Substitutions in a nanobody against an Epibacterium ulvae DUF1476 protein

The target is the DUF1476 domain-containing protein from Epibacterium ulvae: MTTFDERETAFENKFAHQQTLLFFALARSNKLLGLWAASILGKPKDAADAYAASLVHEELRTATPGRVLERVAEDLHNSRSMEAVAKKHSQLLADVIEDLYHNPNQRIPNPTALP

The starting nanobody, numbered sequentially along its chain, is: QVQLVESGGGLVQAGDSLRLSCAASGRSLSNYIIGWFRQALGKEREFVAVIGGNNDSTYYTDSVKGRFTISRDNAKNTVYLQMNSLKPEDTAVYYCARIFYVLLINDGQIIVRYYWGQGTQVTVSS

A model of the two together, with the target as the first chain:
Amino acid sequence: MTTFDERETAFENKFAHQQTLLFFALARSNKLLGLWAASILGKPKDAADAYAASLVHEELRTATPGRVLERVAEDLHNSRSMEAVAKKHSQLLADVIEDLYHNPNQRIPNPTALP
Amino acid sequence: QVQLVESGGGLVQAGDSLRLSCAASGRSLSNYIIGWFRQALGKEREFVAVIGGNNDSTYYTDSVKGRFTISRDNAKNTVYLQMNSLKPEDTAVYYCARIFYVLLINDGQIIVRYYWGQGTQVTVSS
């Protein structure tokens, strides 16, 4: 194997790890958004956990952008605006990414640990 | 971008098995996040299964869990959907897609992009 082949392989692995990081970050932030919404709705722990789990990968459900935010806003029965839901989601996503960015070894989370 | 070609669809009876293939031309599928979606007549496209890029983690919609298996064969540059115990409600055009995530740091958002194949028809008769 040449050094050029080793560099290309290393770059492709880093790209795959970053894509996995973003996949995990979105899934985690969707779960946290669900827990936030469940708290507003007064759901007990088991129902809150089930609701939050149902939002994980919601971005995949119909392959339609914005579905997580719309679903959460609809479920909240307009007790929060769509803008407020989007702002909360952005805060949660930033927190998740910041935690991952401060990994001193730049380790990308294993996607099998997704909820 | 990579072109995705689905194959393996057909007409089968309820209870049968079928394996769909998603192959790329001109570029490796290794390290890509690949998903299967389906669209029944008169319905919106819906998620079926996804396989992650770096460790082949998988996730399935509830209606296919235990019956469908997504897998990757990097030597053949192909992602498969093994469909067992098929039901008439599984009748649809099946699409594979490359799923690509873009972080918009300044907006605090992740955008999801989908690059679709042409689809393959699966018809399950009772």

All structures and outcomes here are computed predictions, and none comes from an experiment.

The first design makes Y101S in CDR3 and is predicted to weaken binding. Tyr101 lies against target Leu22, Phe23 and Leu26. Serine keeps the backbone hydrogen bond to target Gln19 but reaches only Leu22 of that hydrophobic patch, and the nanobody shifts. The ring seems needed to cover this surface, so the starting sequence stays.

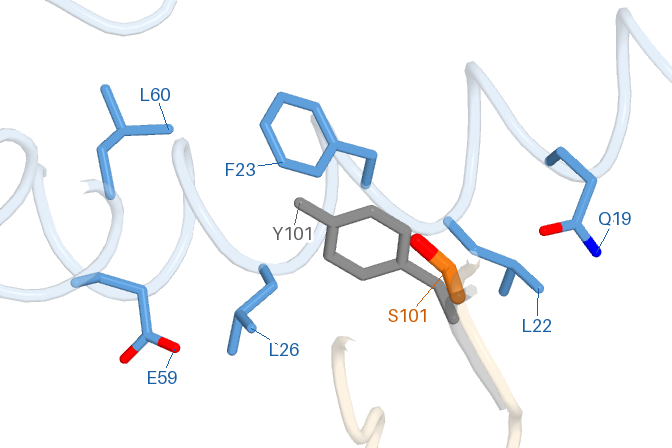
Y101S, with the old side chain in gray, the new one in orange and target residues including Gln19, Leu22, Phe23 and Leu26 in blue. Here and below, any dashes link polar atoms that lie close in one sampled model; some don't hold up in repeat predictions, and the text doesn't count them.

With Y114Q, late in CDR3, the nanobody is less likely to bind, by the model. Glutamine still meets target Ala63 but loses the tyrosine's hydrogen bond to the backbone of target Glu59. Framework Phe47 also loses its backbone bond to target Arg61, and a new salt bridge from binder Glu44 to that arginine apparently does not compensate.

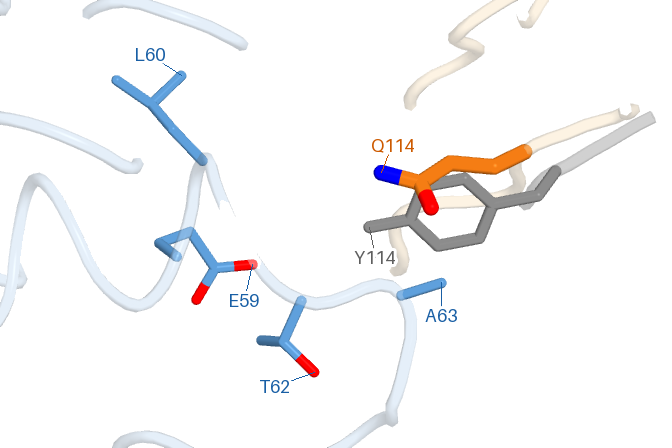
Y114Q beside target Glu59, Leu60 and Ala63.

Combining Y32R, R98T and I110L leaves predicted binding about the same. In CDR1, Arg32 only grazes target Phe15, where tyrosine rested, and in CDR3, Thr98 loses a marginal contact with that ring. Leu110 keeps target Leu22 and Leu26 but lets go of Leu93. A similar aliphatic side chain looks tolerable there, although none of these substitutions is kept.

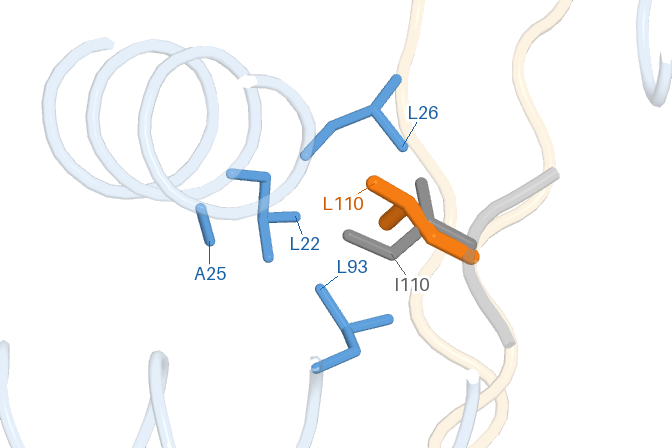
I110L among target Leu22, Ala25, Leu26 and Leu93.

S57G, in CDR2, makes no appreciable difference to modelled binding. Serine leans on target Pro111, whereas glycine just brushes neighboring Asn110 and Thr112. This contact with a target loop appears dispensable, and the starting sequence remains the best design so far.

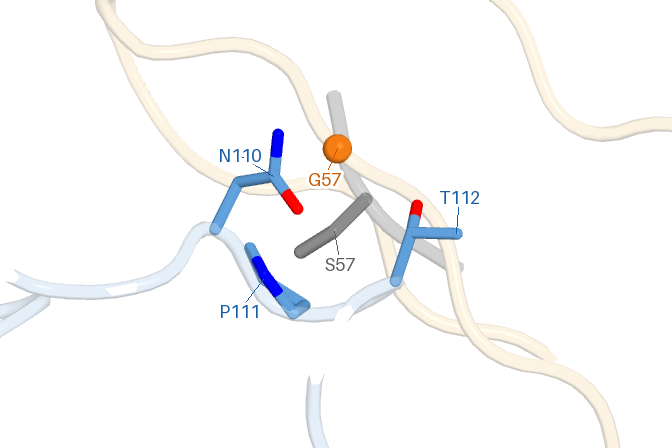
S57G near target Asn110, Pro111 and Thr112.

G53P, also in CDR2, is predicted to strengthen binding. Glycine has no stable partner, while the proline ring settles against Ala16 on a target helix. The added nonpolar contact plausibly helps, and proline may also stiffen the binder loop. This becomes the best design so far.

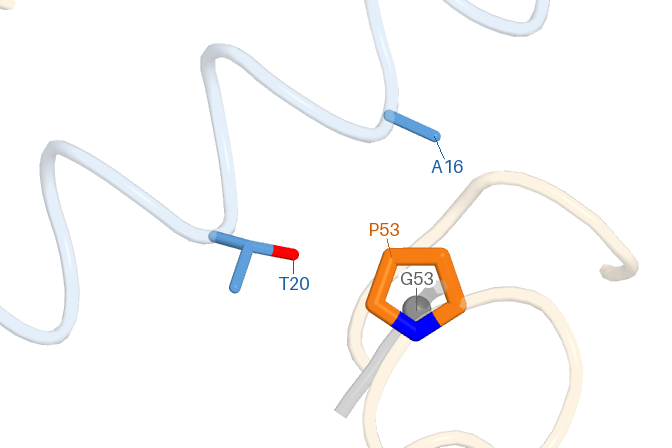
G53P with target Ala16 and Thr20.

On that background, Y32M lowers the modelled likelihood of binding. Methionine gives up the tyrosine's contact with target Phe15, and binder Tyr114 loses its hydrogen bond to target Glu59. The missing aromatic contact is an incomplete explanation, since the earlier combination containing Y32R largely lost it too without a net cost.

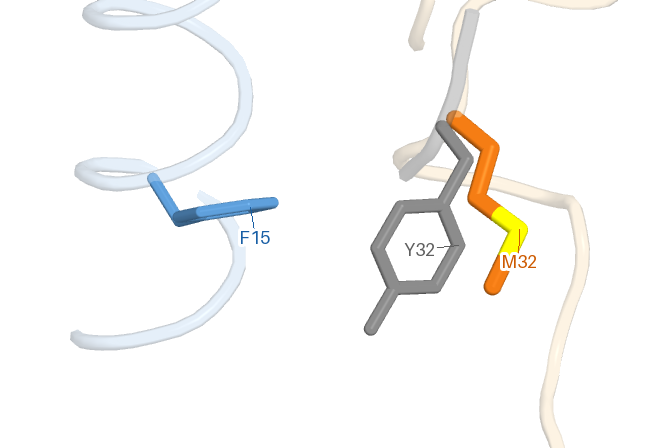
Y32M next to target Phe15.

Next comes Y114N, for which the model predicts weaker binding. The short asparagine loses the hydrogen bond to the target's Glu59 backbone and the contact with Leu60, and scarcely reaches Ala63. As with glutamine, binder Glu44 pairs with target Arg61 to no net benefit. Both amides seem poor stand-ins for tyrosine's reach and bulk.

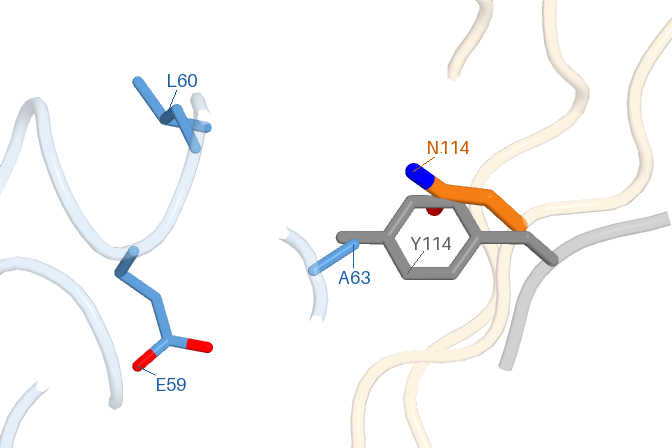
Y114N with target Glu59, Leu60 and Ala63.

A design carrying P53D, I99P and G108Y is less likely to bind, by the model. Asp53 abandons proline's contact with target Ala16, while position 99 in CDR3 stays peripheral. Further along CDR3, Tyr108 rests on target Ser90 and Ala94 but lacks glycine's backbone hydrogen bond to Ser90. Either loss, or a proline constraining CDR3, could be responsible.

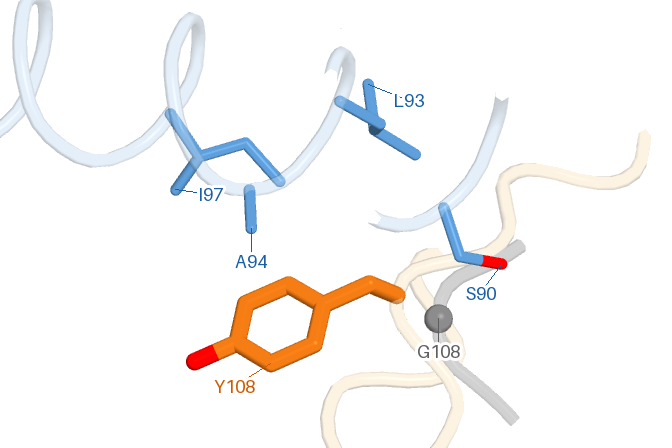
G108Y alongside target Ser90, Leu93, Ala94 and Ile97.

F100Q, in CDR3, makes the nanobody more likely to bind, by the model. Phenylalanine sits against target Phe15 and Gln19, whereas glutamine merely skims Gln19, so the contacts do not explain the gain. Gln100 joins Pro53 in the best design so far.

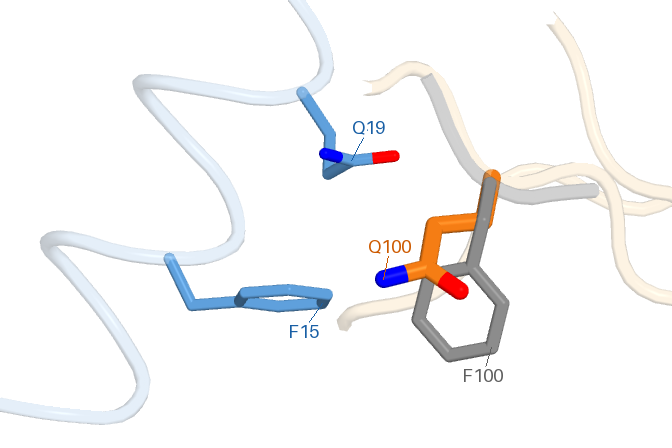
F100Q near target Phe15 and Gln19.

Together, Y59D, L103R and I110Q are predicted to weaken binding greatly. Leu103 in CDR3 contacts target Leu22 and Ile97, but arginine finds no lasting partner. Gln110 keeps target Leu26 and trades Leu22 and Leu93 for Glu59. Asp59 in CDR2 gains a salt bridge with target Arg61, and the nanobody moves. Polar groups probably suit the leucine-rich surface badly, though the three effects cannot be separated.

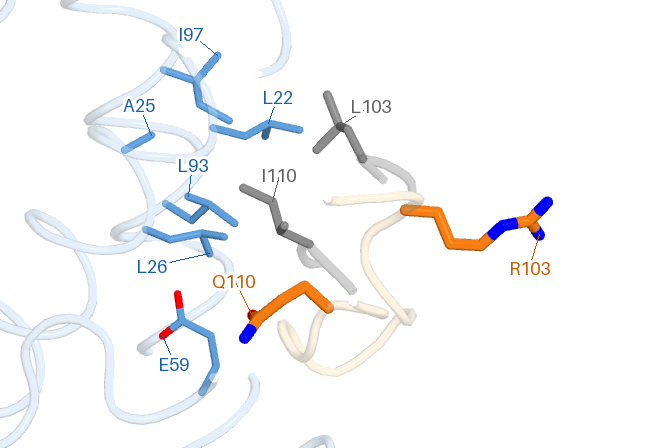
I110Q and L103R with target Leu22, Leu26, Glu59, Leu93 and Ile97.

I110W alone leaves the design far less likely to bind, by the model. Like glutamine, tryptophan loses target Leu22 and Leu93, lying instead against Leu26, Glu59 and His89 in a shifted pose. Hydrophobicity is apparently not enough: this site accommodates isoleucine or leucine, and an indole is probably too bulky.

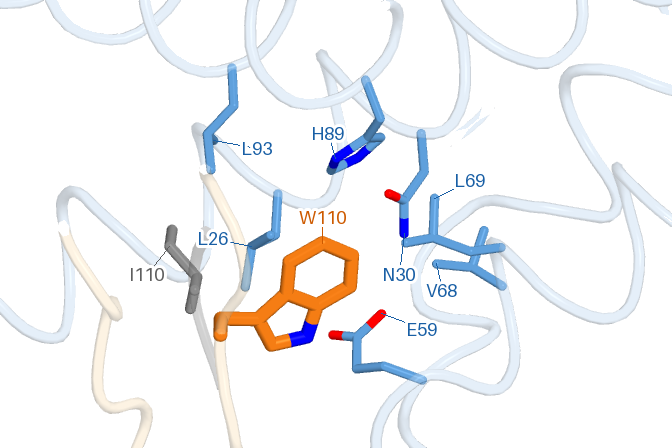
I110W amid target Leu26, Glu59, His89 and Leu93.

Predicted binding holds steady with N31M in CDR1. Methionine keeps the asparagine's contact with target Glu12 and exchanges Ala16 for Phe15, while binder Ile33 loses target Phe23. The trade looks even, and Asn31 stays.

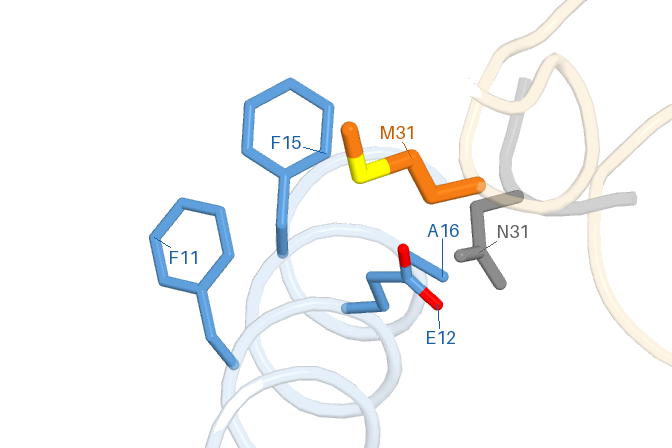
N31M beside target Glu12, Phe15 and Ala16.

The combination of G52L, N54I and G108I is predicted to strengthen binding. In CDR2, Leu52 reaches target Phe23 and Phe24 where glycine had no stable contact, and Ile54 turns a glancing approach to target Ala16 into packing against Ala16 and His17. Ile108 adds contacts with target Ser90, Leu93 and Ala94 and, unlike the earlier tyrosine, preserves the backbone hydrogen bond to Ser90. Binder Tyr59 also moves onto target Phe23 and Pro111. Fuller coverage of nonpolar surface is the likely reason, though no single substitution can take the credit. All three enter the best design so far.

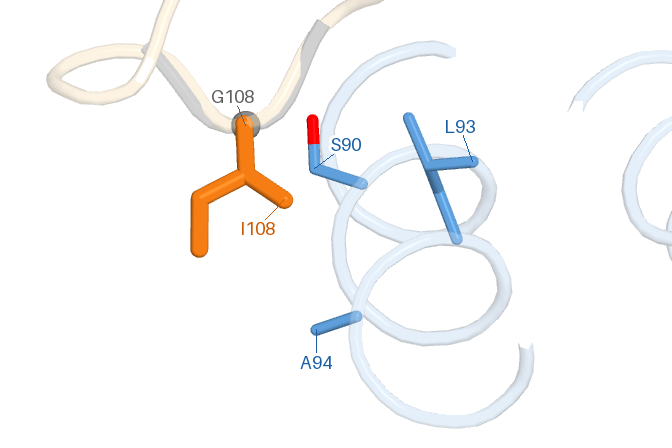
G108I with target Ser90, Leu93 and Ala94.

With I54R, I99V and Y101R, the model predicts much weaker binding. Arg54 leaves target Ala16 and His17 to hydrogen-bond with Asn13, and Val99 remains marginal. Arg101 swaps the tyrosine's Leu22, Phe23 and Leu26 patch for target Phe15. As the pose shifts, binder Val102 takes over the backbone bond to target Gln19. Given Y101S, losing the tyrosine is a reasonable suspect, but it is not isolated here.

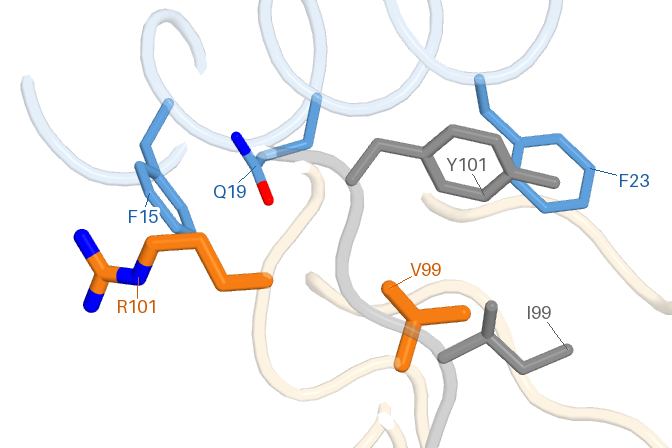
Y101R and I99V with target Phe15, Gln19 and Phe23, the old binder superimposed on the new pose.

L52I, I54G and I99R give a design far less likely to bind, by the model. Ile52 retains target Phe23 but not Phe24, and Gly54 gives up target Ala16 and His17. Arg99 gains a salt bridge with target Glu59 and a hydrogen bond to the Leu60 backbone, while framework Phe37 and Trp116 both part from target Ala63. The new polar bonds seem unable to repay the lost packing.

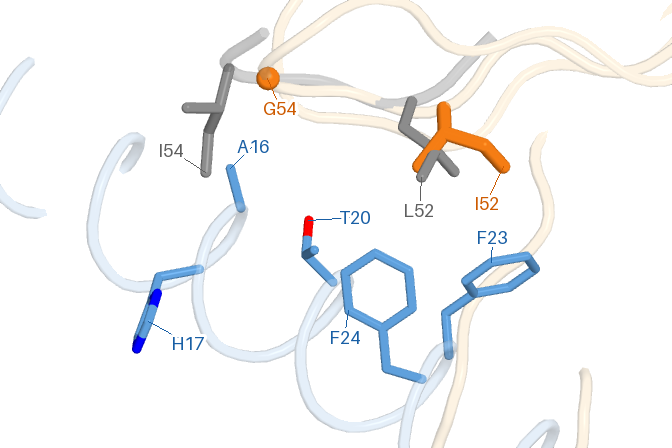
L52I and I54G near target Ala16, His17, Phe23 and Phe24.

N31Q leaves predicted binding essentially unchanged and is not kept. Glutamine still contacts target Glu12 and Ala16 but drops the asparagine's hydrogen bond to Glu12. Taken with N31M, this suggests a permissive position.

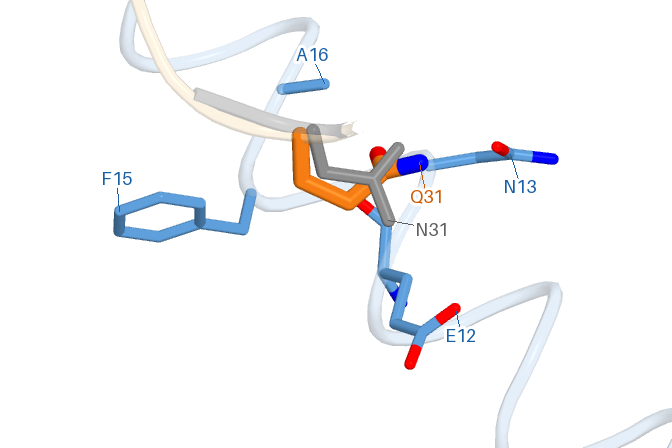
N31Q with target Glu12, Asn13, Phe15 and Ala16.

The best design overall carries G52L, G53P, N54I, F100Q and G108I. By the model, it is far more likely to bind than the starting nanobody, and its interface is predicted with confidence.

Its sequence is: QVQLVESGGGLVQAGDSLRLSCAASGRSLSNYIIGWFRQALGKEREFVAVILPINDSTYYTDSVKGRFTISRDNAKNTVYLQMNSLKPEDTAVYYCARIQYVLLINDIQIIVRYYWGQGTQVTVSS

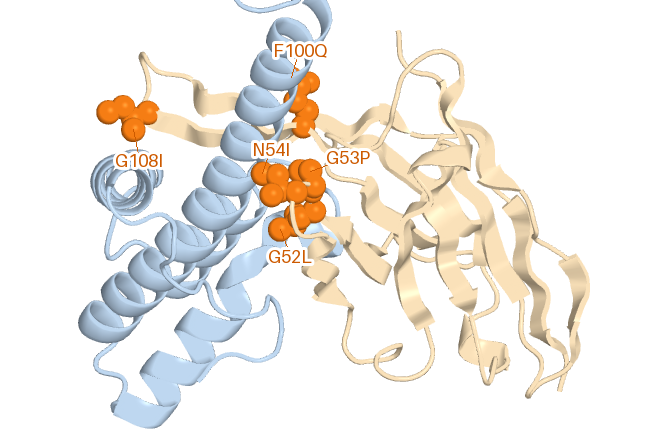
The whole final complex, with the target in pale blue, the nanobody in pale orange and side chains that differ from the start as orange spheres.

Against this target, the predictions favor well-fitted hydrophobic side chains laid along its helices. In CDR3, that means Tyr101 over target Leu22, Phe23 and Leu26, and a medium aliphatic residue at 110 near target Leu22, Leu26 and Leu93. Tyrosine beats either amide at 114, near where framework Phe37, Phe47 and Trp116 meet the target's Leu60 to Ala63 stretch. Proline is favored at 53 against target Ala16, as are tyrosine over methionine at 32 and, for unclear reasons, glutamine over phenylalanine at 100.

Evidence from combined substitutions also favors aliphatic residues at binder positions 52, 54, 103 and 108, with the backbone bond from 108 to target Ser90 intact. Positions 31 and 57 tolerate the changes tried. The predictions argue against shrinking Tyr101, putting tryptophan at 110, placing charged or polar groups on the hydrophobic patches, and gaining salt bridges at the expense of packing.